# Antibody substitutions against a diguanylate cyclase

The target is a bacterial diguanylate cyclase (residues without a prefix): MEQSRRSGIPMTLLALDLDWFKSINDSLGHQAGDAALRGVADILRARIRRSDRAFRIGGEEFLTFLYGADAERGRQIAEDLRNAVASKPLVPGRPITVSIGVAAYSGDQNWEQWLNRCDQNLYGAKAAGRNAVVG

The starting antibody Fv (heavy chain H:, light chain L:, each numbered sequentially): VH: QVQLKESGPGLVAPSQSLSITCTVSGFSVEFRSINWVRQPPEKGLEWLGMINDEGFTYYNSALKSRLSITKDNSKSQVFLKMNSLQTDDTARYYCAMEFLAKILRYWGQGTLVTVSA VL: NIMMTQSPSSLAVSAGEKVTMSCKSSQSVSNDFNDINYLAWYQQKPGQSPKLLIYWASIRKSGVPDRFTGSGSGTDFTLTINSVQTEDLAVYYCHQSLEGSTFGGGTKLEIK

The two are predicted to dock like this:
Amino acid sequence: MEQSRRSGIPMTLLALDLDWFKSINDSLGHQAGDAALRGVADILRARIRRSDRAFRIGGEEFLTFLYGADAERGRQIAEDLRNAVASKPLVPGRPITVSIGVAAYSGDQNWEQWLNRCDQNLYGAKAAGRNAVVG
Amino acid sequence: QVQLKESGPGLVAPSQSLSITCTVSGFSVEFRSINWVRQPPEKGLEWLGMINDEGFTYYNSALKSRLSITKDNSKSQVFLKMNSLQTDDTARYYCAMEFLAKILRYWGQGTLVTVSA
Amino acid sequence: NIMMTQSPSSLAVSAGEKVTMSCKSSQSVSNDFNDINYLAWYQQKPGQSPKLLIYWASIRKSGVPDRFTGSGSGTDFTLTINSVQTEDLAVYYCHQSLEGSTFGGGTKLEIK
């Protein structure tokens, strides 16, 4: 964010939301929900570099800055994250998936416009049936 | 452009139920969280509850027993119902839509509900 | 249940003066994962709906003049208006959204 306007260096934003998270808590308890959140956070940290930043912005929502990633690389990282979450048994007996919005920084007047494009793509992923990447 | 508009009864007798409709345009309520907030005359804002994109509801604990929030995705409408109204439930009732989870970016103009005999 | 306390409840200043108002939460409004504070400031002018000014304690919403500055972390937050304008007459509410949703009691700003 502080460096979002530096010219010449690509940056991509990912917005991630765990699919059906309240259902996990309701059917398996808060400990299962916490395990799902920790598992997703661990996968995210393992897949980003030291220059990247990840934030949990809601109970089940994450925001990730990918420094030096253009749109194509950002989308690839997002698909890798989605597949990793879907394939790993983060909660025994319960598949966990995420929906991801992707937005490369591109002519945005400010970081709020960049965030808004990413957030719109996240909701596009949900509209596409969840467990999807849009962007 | 996102727009929210509340529609309610105006005047309600004590002990009756309140029903207010929030009609949303510019986005589908199927994919957005909608919150309800009220403001008694000359007083502050009080959060009432919300319904998220997946249809789950959360309520202000002090009012939970009297509140029900539902929605109709096909009509892009969210409904607030409050039972057992008293005169201190007189307030302007707002709906608001979230941006970046739990940030109330878009607000309706509010609808005044007066609870009086 | 997180309580939000705003002070002062009201103040009056002349145009051009600096204004500072406080918002305190009964417990931290950041989670263990990161240092984002789930605190927002809303402006409500007479007869209008609330409008978002600042989110995550310090980020101005697009279109908000840079005379508005949010600061603080944890439990103690401040909204500052560096040079008050006559159109800033409003009640200012802080709001936490870490657990549930809670508004402060508001600070009414009047312009002499």

Every structure and every verdict on binding here comes from computed prediction, not measurement.

## Step 1

Problem: Should L:asparagine 31 to aspartate, with L:isoleucine 36 to leucine, be considered a gain-of-binding variant?

Solution: Yes, it is predicted to gain binding and becomes the running best. In CDR-L1, L:Asn31 only grazes Arg56, whereas L:Asp31 forms a salt bridge with it. The hydrophobic contact at L:36 shifts from Phe55 to Ile57. Charge pairing plausibly helps, though neither substitution is tested alone.

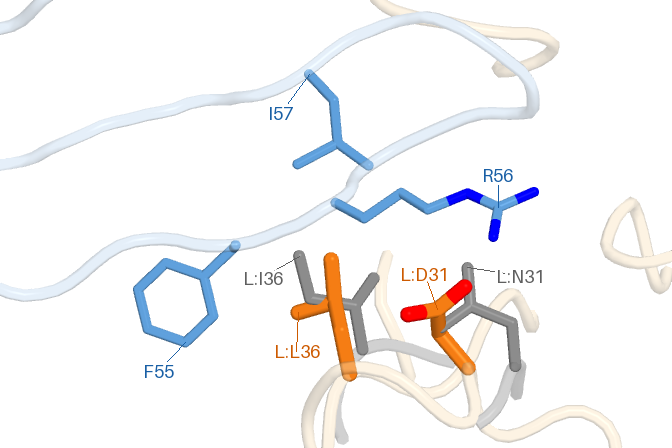
L:Asp31 and L:Leu36 with Phe55, Arg56 and Ile57, showing old side chains in gray, new ones in orange and target residues in blue. Each close-up shows one of several predicted models, with close polar atoms joined by dashes; the text follows the consensus of the predictions, so the two can differ.

## Step 2

Problem: Is combining L:phenylalanine 33 to tyrosine, L:asparagine 34 to aspartate and L:serine 62 to aspartate likely to harm binding?

Solution: Yes, it is predicted to be very harmful, and no reliable pose emerges. In the running best, L:Phe33 touches Arg38 and Arg56, L:Asn34 hydrogen-bonds to the Arg56 backbone, and L:Ser62 bonds to Asn110 and Glu112. An aspartate beside Glu112 might be repelled, but the cause remains uncertain.

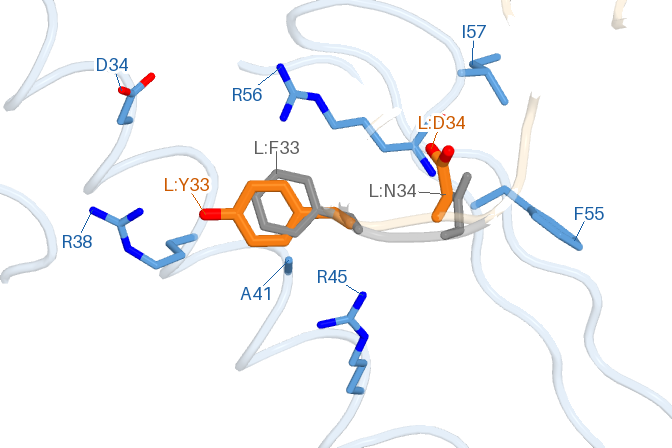
L:Phe33 to Tyr and L:Asn34 to Asp, laid onto the earlier pose near Arg38, Arg45, Phe55 and Arg56.

## Step 3

Problem: With H:phenylalanine 56 to leucine, L:leucine 36 to asparagine and L:isoleucine 59 to serine, would the antibody lose grip?

Solution: Yes, its predicted grip loosens. In CDR-H2, H:Leu56 keeps Lys22 but loses Ser23. Polar L:Asn36 only skims Ile57, where leucine fitted snugly, and L:59 stays marginal to Trp111. Salt bridges to Arg56 and Arg130 also disappear. Reduced hydrophobic contact may contribute.

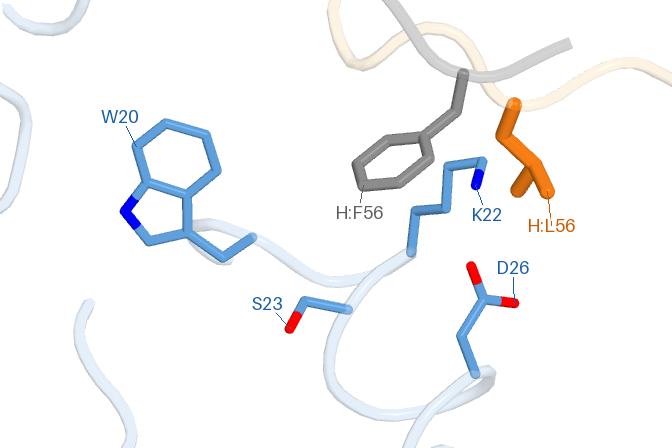
H:Phe56 to Leu with Trp20, Lys22, Ser23 and Asp26.

## Step 4

Problem: Is binding worse or better with H:alanine 101 to lysine and L:serine 62 to threonine?

Solution: Neither; predicted binding is about unchanged, and the running best stays. In CDR-H3, H:Lys101 gains salt bridges to Asp17 and Glu60, but loses alanine's backbone hydrogen bond to Glu61 and approaches the like-charged Lys126. L:Thr62 bonds to Glu112 but releases Asn110. Gains and losses may cancel.

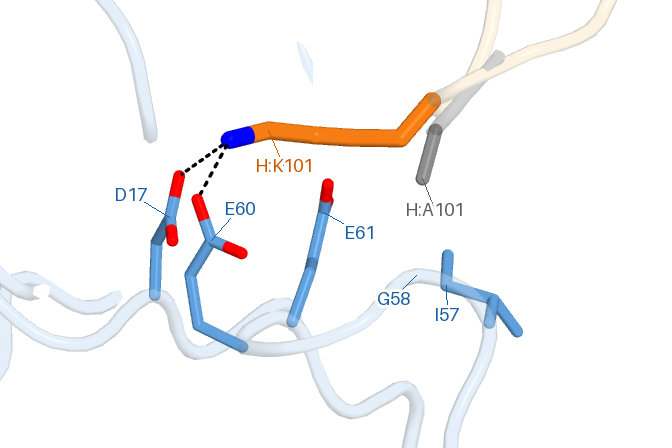
H:Ala101 to Lys with Asp17, Glu60 and Glu61.

## Step 5

Problem: Should H:threonine 57 to aspartate, with H:phenylalanine 99 to asparagine, be considered a gain-of-binding variant?

Solution: No, it is predicted to lose binding. H:Phe99 in CDR-H3 rests against Leu115 and Asn116 on a target helix, whereas asparagine, perhaps too short, holds no lasting contact. H:Asp57 loses threonine's faint touch on Lys22, and the H:Asp53 salt bridge to Arg130 also goes.

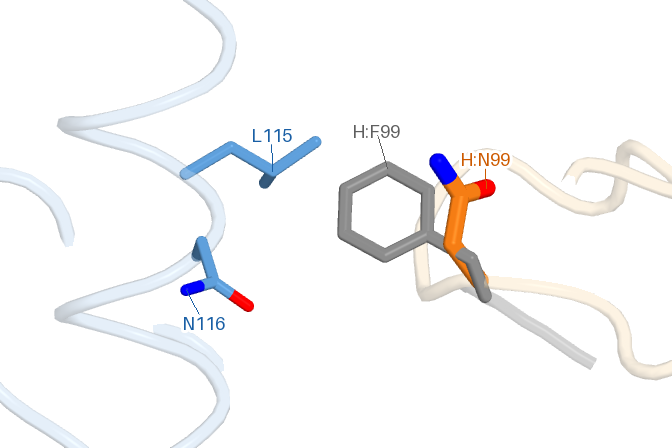
H:Phe99 to Asn with Leu115 and Asn116.

## Step 6

Problem: Is L:aspartate 31 to glutamate, with L:asparagine 34 to aspartate, likely to harm binding?

Solution: Yes, the prediction is much worse. Yet L:Glu31 keeps the Arg56 salt bridge, and L:Asp34 keeps both the Phe55 contact and the bond to the Arg56 backbone. Crowding of acids in one loop is conceivable, but the contacts do not explain the loss.

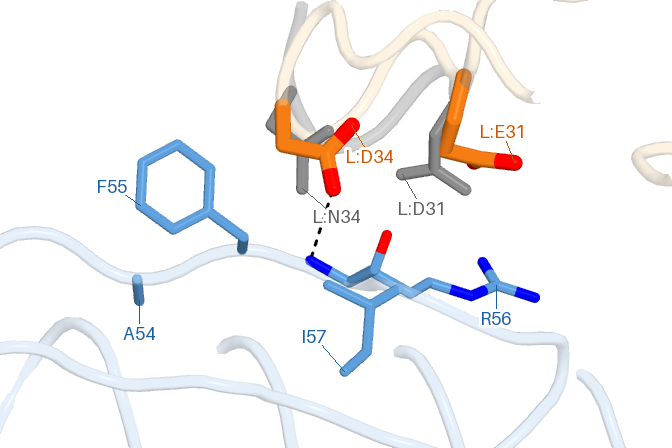
L:Asp31 to Glu and L:Asn34 to Asp with Ala54, Phe55, Arg56 and Ile57.

## Step 7

Problem: With H:threonine 57 to valine and H:tyrosine 58 to aspartate, would the antibody lose grip?

Solution: No, its predicted grip stays about the same, and neither substitution is kept. Both CDR-H2 positions lose touch with Lys22, and the aspartate forms no salt bridge there. H:Glu54 trades its Arg130 salt bridge for a bond to the Phe21 backbone. The tyrosine's contact therefore seems dispensable here.

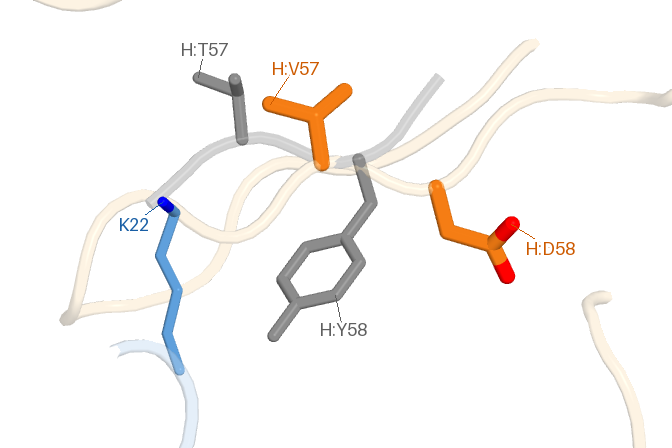
H:Thr57 to Val and H:Tyr58 to Asp with Lys22.

## Step 8

Problem: Is binding worse or better with H:glutamate 54 to valine and L:asparagine 34 to glutamine?

Solution: Far worse in the prediction, with no trustworthy placement of the antibody. H:Glu54 normally bonds to the Trp20 backbone and pairs with Arg130, and a valine side chain can do neither. Glutamine may overreach the Arg56 backbone that L:Asn34 holds. Either could be responsible.

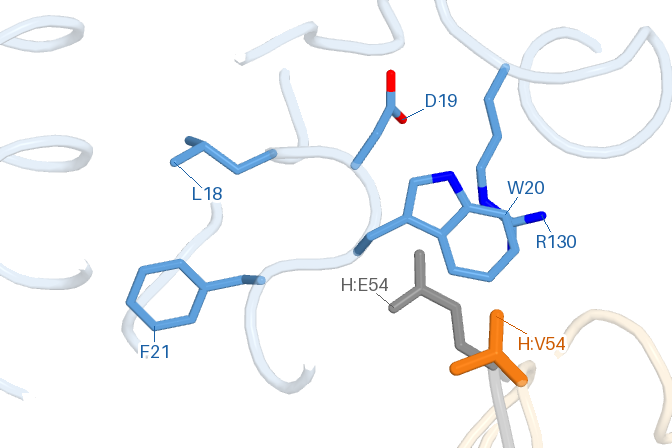
H:Glu54 to Val with Asp19, Trp20, Phe21 and Arg130.

## Step 9

Problem: Should H:threonine 57 to alanine, L:asparagine 34 to aspartate and L:tyrosine 38 to phenylalanine together be considered a gain-of-binding variant?

Solution: No, predicted binding is about neutral, and the running best stays. L:Phe38 lacks the hydroxyl that bonded to the Arg56 backbone, but keeps Ile57 and adds Gly58. H:57 still just brushes Lys22, and L:Asp34 preserves asparagine's contacts. Aspartate is tolerated here, so its effect in steps 2 and 6 probably depends on the accompanying substitutions, if it contributes at all.

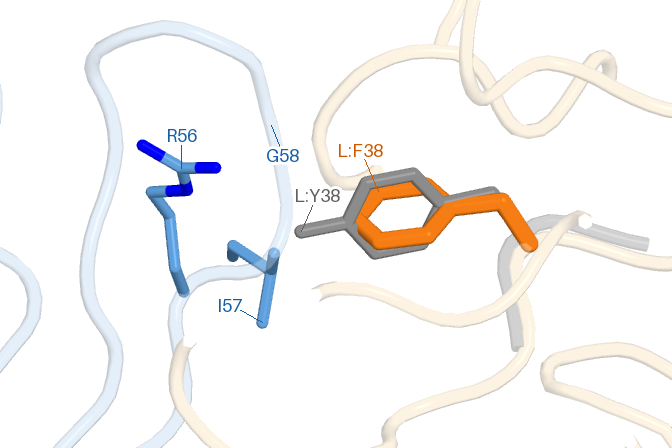
L:Tyr38 to Phe with Arg56, Ile57 and Gly58.

## Step 10

Problem: Is L:asparagine 34 to tryptophan, with L:tryptophan 56 to valine, likely to harm binding?

Solution: Yes, severe harm is predicted, and the complex has no dependable pose. Tryptophan may be too bulky for the place L:Asn34 occupies against Phe55 and the Arg56 backbone. In CDR-L2, valine probably cannot span Ile57 and Trp111 as the large L:Trp56 ring does.

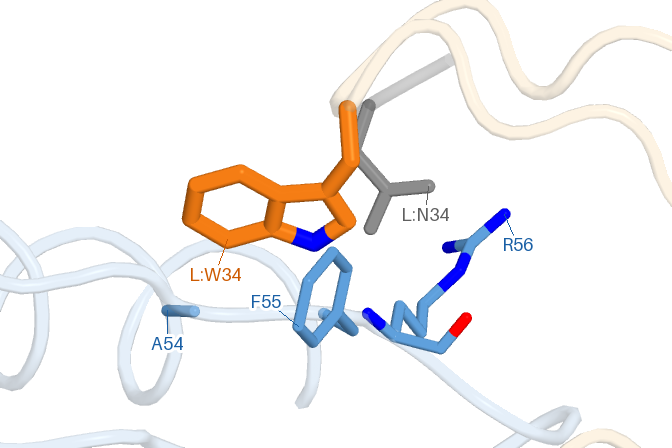
L:Asn34 to Trp with Ala54, Phe55 and Arg56.

## Step 11

Problem: With H:phenylalanine 99 to lysine, H:alanine 101 to glycine and L:serine 97 to threonine, would the antibody lose grip?

Solution: No, its predicted grip tightens, making this the running best. H:Lys99 gives up Leu115 but hydrogen-bonds to Asn116 and lies against Asp119, which H:Leu100 now touches too. H:Gly101 retains the backbone bond to Glu61, while L:97 remains out of contact. Alongside step 5, this suggests that H:99 needs reach more than a ring, though the gain belongs to the trio.

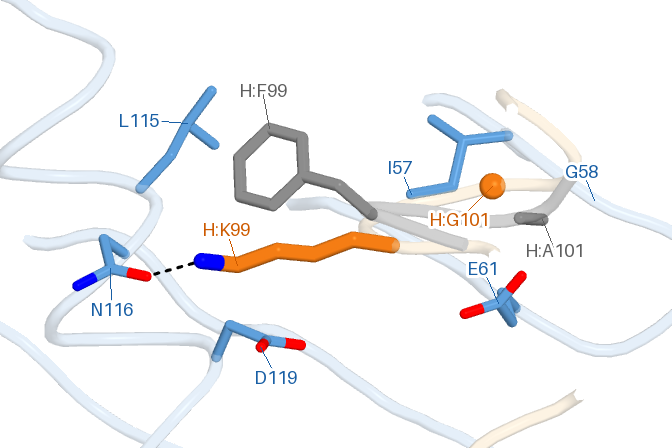
H:Phe99 to Lys and H:Ala101 to Gly with Glu61, Leu115, Asn116 and Asp119.

## Step 12

Problem: Is binding worse or better with H:phenylalanine 56 to isoleucine and H:arginine 105 to tyrosine?

Solution: Worse, by prediction. H:Tyr105 hydrogen-bonds to Glu112, which arginine hardly reached, but H:Ile56 loses Ser23 and H:Leu100 loses Asp119. As with leucine in step 3, a smaller aliphatic side chain at H:56 seems to cover this surface less well than a ring.

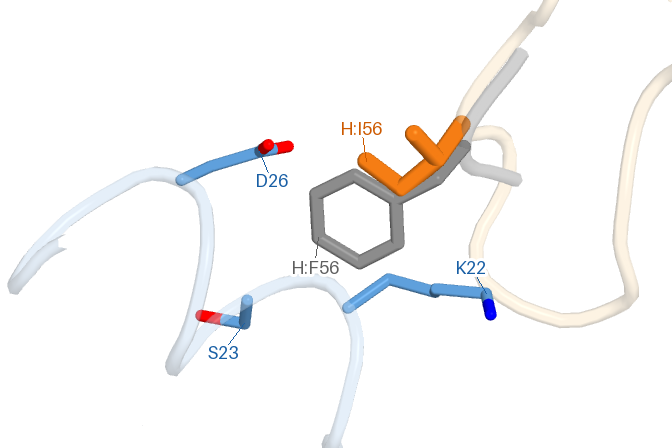
H:Phe56 to Ile with Lys22, Ser23 and Asp26.

## Step 13

Problem: Should H:phenylalanine 31 to leucine, with L:asparagine 34 to isoleucine, be considered a gain-of-binding variant?

Solution: No, a large loss is predicted. In CDR-H1, H:Leu31 still meets Tyr123, Lys126 and Ala127, though it cannot stack as a ring can. L:Ile34 touches Ala54 and Phe55 but loses the hydrogen bond to the Arg56 backbone, and L:Tyr55 lets go of Glu112. The missing polar contacts may matter.

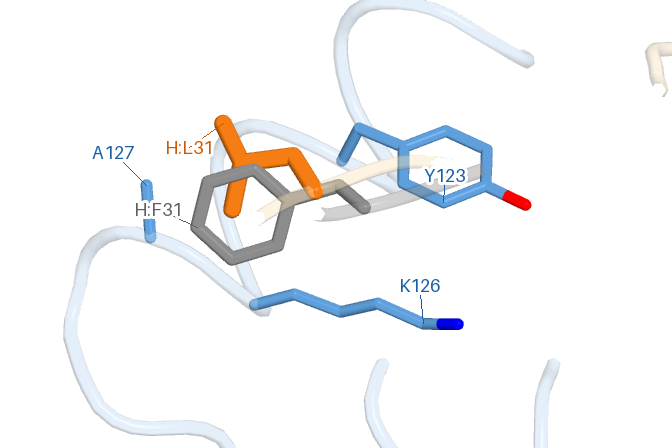
H:Phe31 to Leu with Tyr123, Lys126 and Ala127.

## Step 14

Problem: Is H:valine 29 to leucine, with H:tyrosine 58 to phenylalanine, likely to harm binding?

Solution: No, it is predicted to be beneficial and becomes the running best. H:29 has no stable target contact either way, and H:Phe58 leans on Lys22 as tyrosine did. The gain may be indirect: H:Arg32 now meets Tyr123, H:Glu54 bonds to the Ser23 backbone and H:Phe56 reaches Asp26, while H:Asp53 no longer sits near the like-charged Asp17.

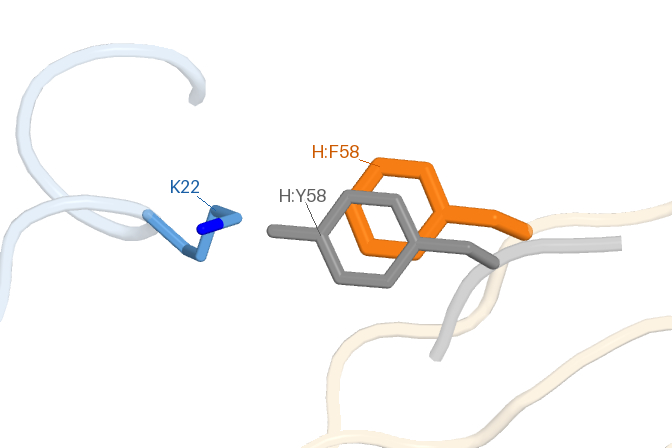
H:Tyr58 to Phe with Lys22.

## Step 15

Problem: With L:aspartate 32 to proline and L:isoleucine 59 to threonine, would the antibody lose grip?

Solution: No, its predicted grip is essentially unchanged, and the running best stays. L:Pro32 grazes Arg56, where aspartate had no firm contact, and L:Thr59 touches Trp111 as lightly as isoleucine did. Both positions appear peripheral.

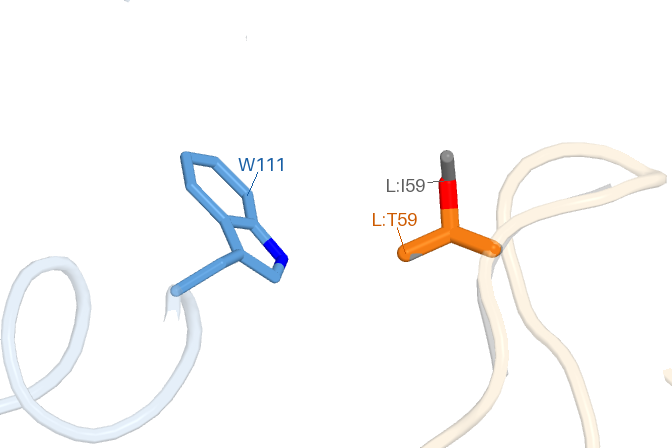
L:Ile59 to Thr with Trp111.

## What this target wants

The best design comes from step 14 and also carries the substitutions of steps 1 and 11. It is predicted to bind far better than the start, with a confidently modelled interface.

Its sequence is: VH: QVQLKESGPGLVAPSQSLSITCTVSGFSLEFRSINWVRQPPEKGLEWLGMINDEGFTFYNSALKSRLSITKDNSKSQVFLKMNSLQTDDTARYYCAMEKLGKILRYWGQGTLVTVSA VL: NIMMTQSPSSLAVSAGEKVTMSCKSSQSVSDDFNDLNYLAWYQQKPGQSPKLLIYWASIRKSGVPDRFTGSGSGTDFTLTINSVQTEDLAVYYCHQTLEGSTFGGGTKLEIK

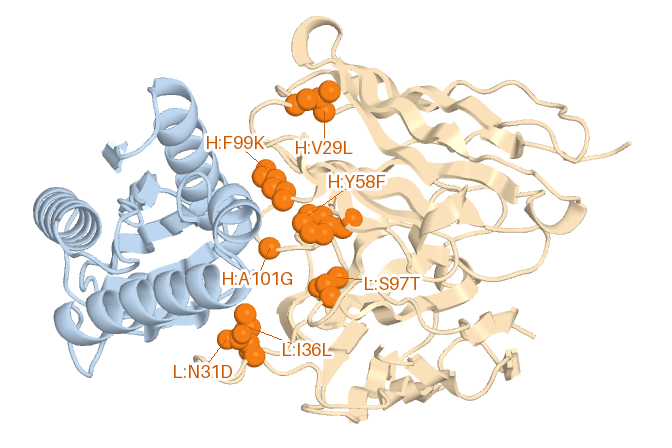
The final complex, with the target pale blue, the antibody pale orange and side chains that differ from the start as orange spheres.

Around the target's Ala54 to Gly58 stretch, the predictions favor a short acid at L:31 for Arg56 and a small polar residue at L:34 to bond to the backbone. Hydrophobic side chains surround them: L:Phe33 against Ala41, Arg45 and Phe62, L:Leu36 and a ring at L:38 against Ile57, and L:Trp56 between Ile57 and Trp111.

Along the helix from Leu115 to Ala127, they favor a long side chain at H:99, with H:Leu100 beside it, H:Arg32 paired with Asp119 and H:Phe31 against Tyr123. Nearby, H:Asp53 pairs with Lys126 and Arg130, and H:Gly101 offers its backbone to Glu61. From Trp20 to Asp26, they favor H:Glu54 for backbone hydrogen bonds and an aromatic ring at H:56.

The predictions disfavor variants with bulky or nonpolar residues at L:34, valine at H:54 or L:56, aliphatic residues at H:56, or glutamate at L:31 alongside aspartate at L:34. Each warning rests on combined substitutions, and added salt bridges alone do not guarantee better predicted binding.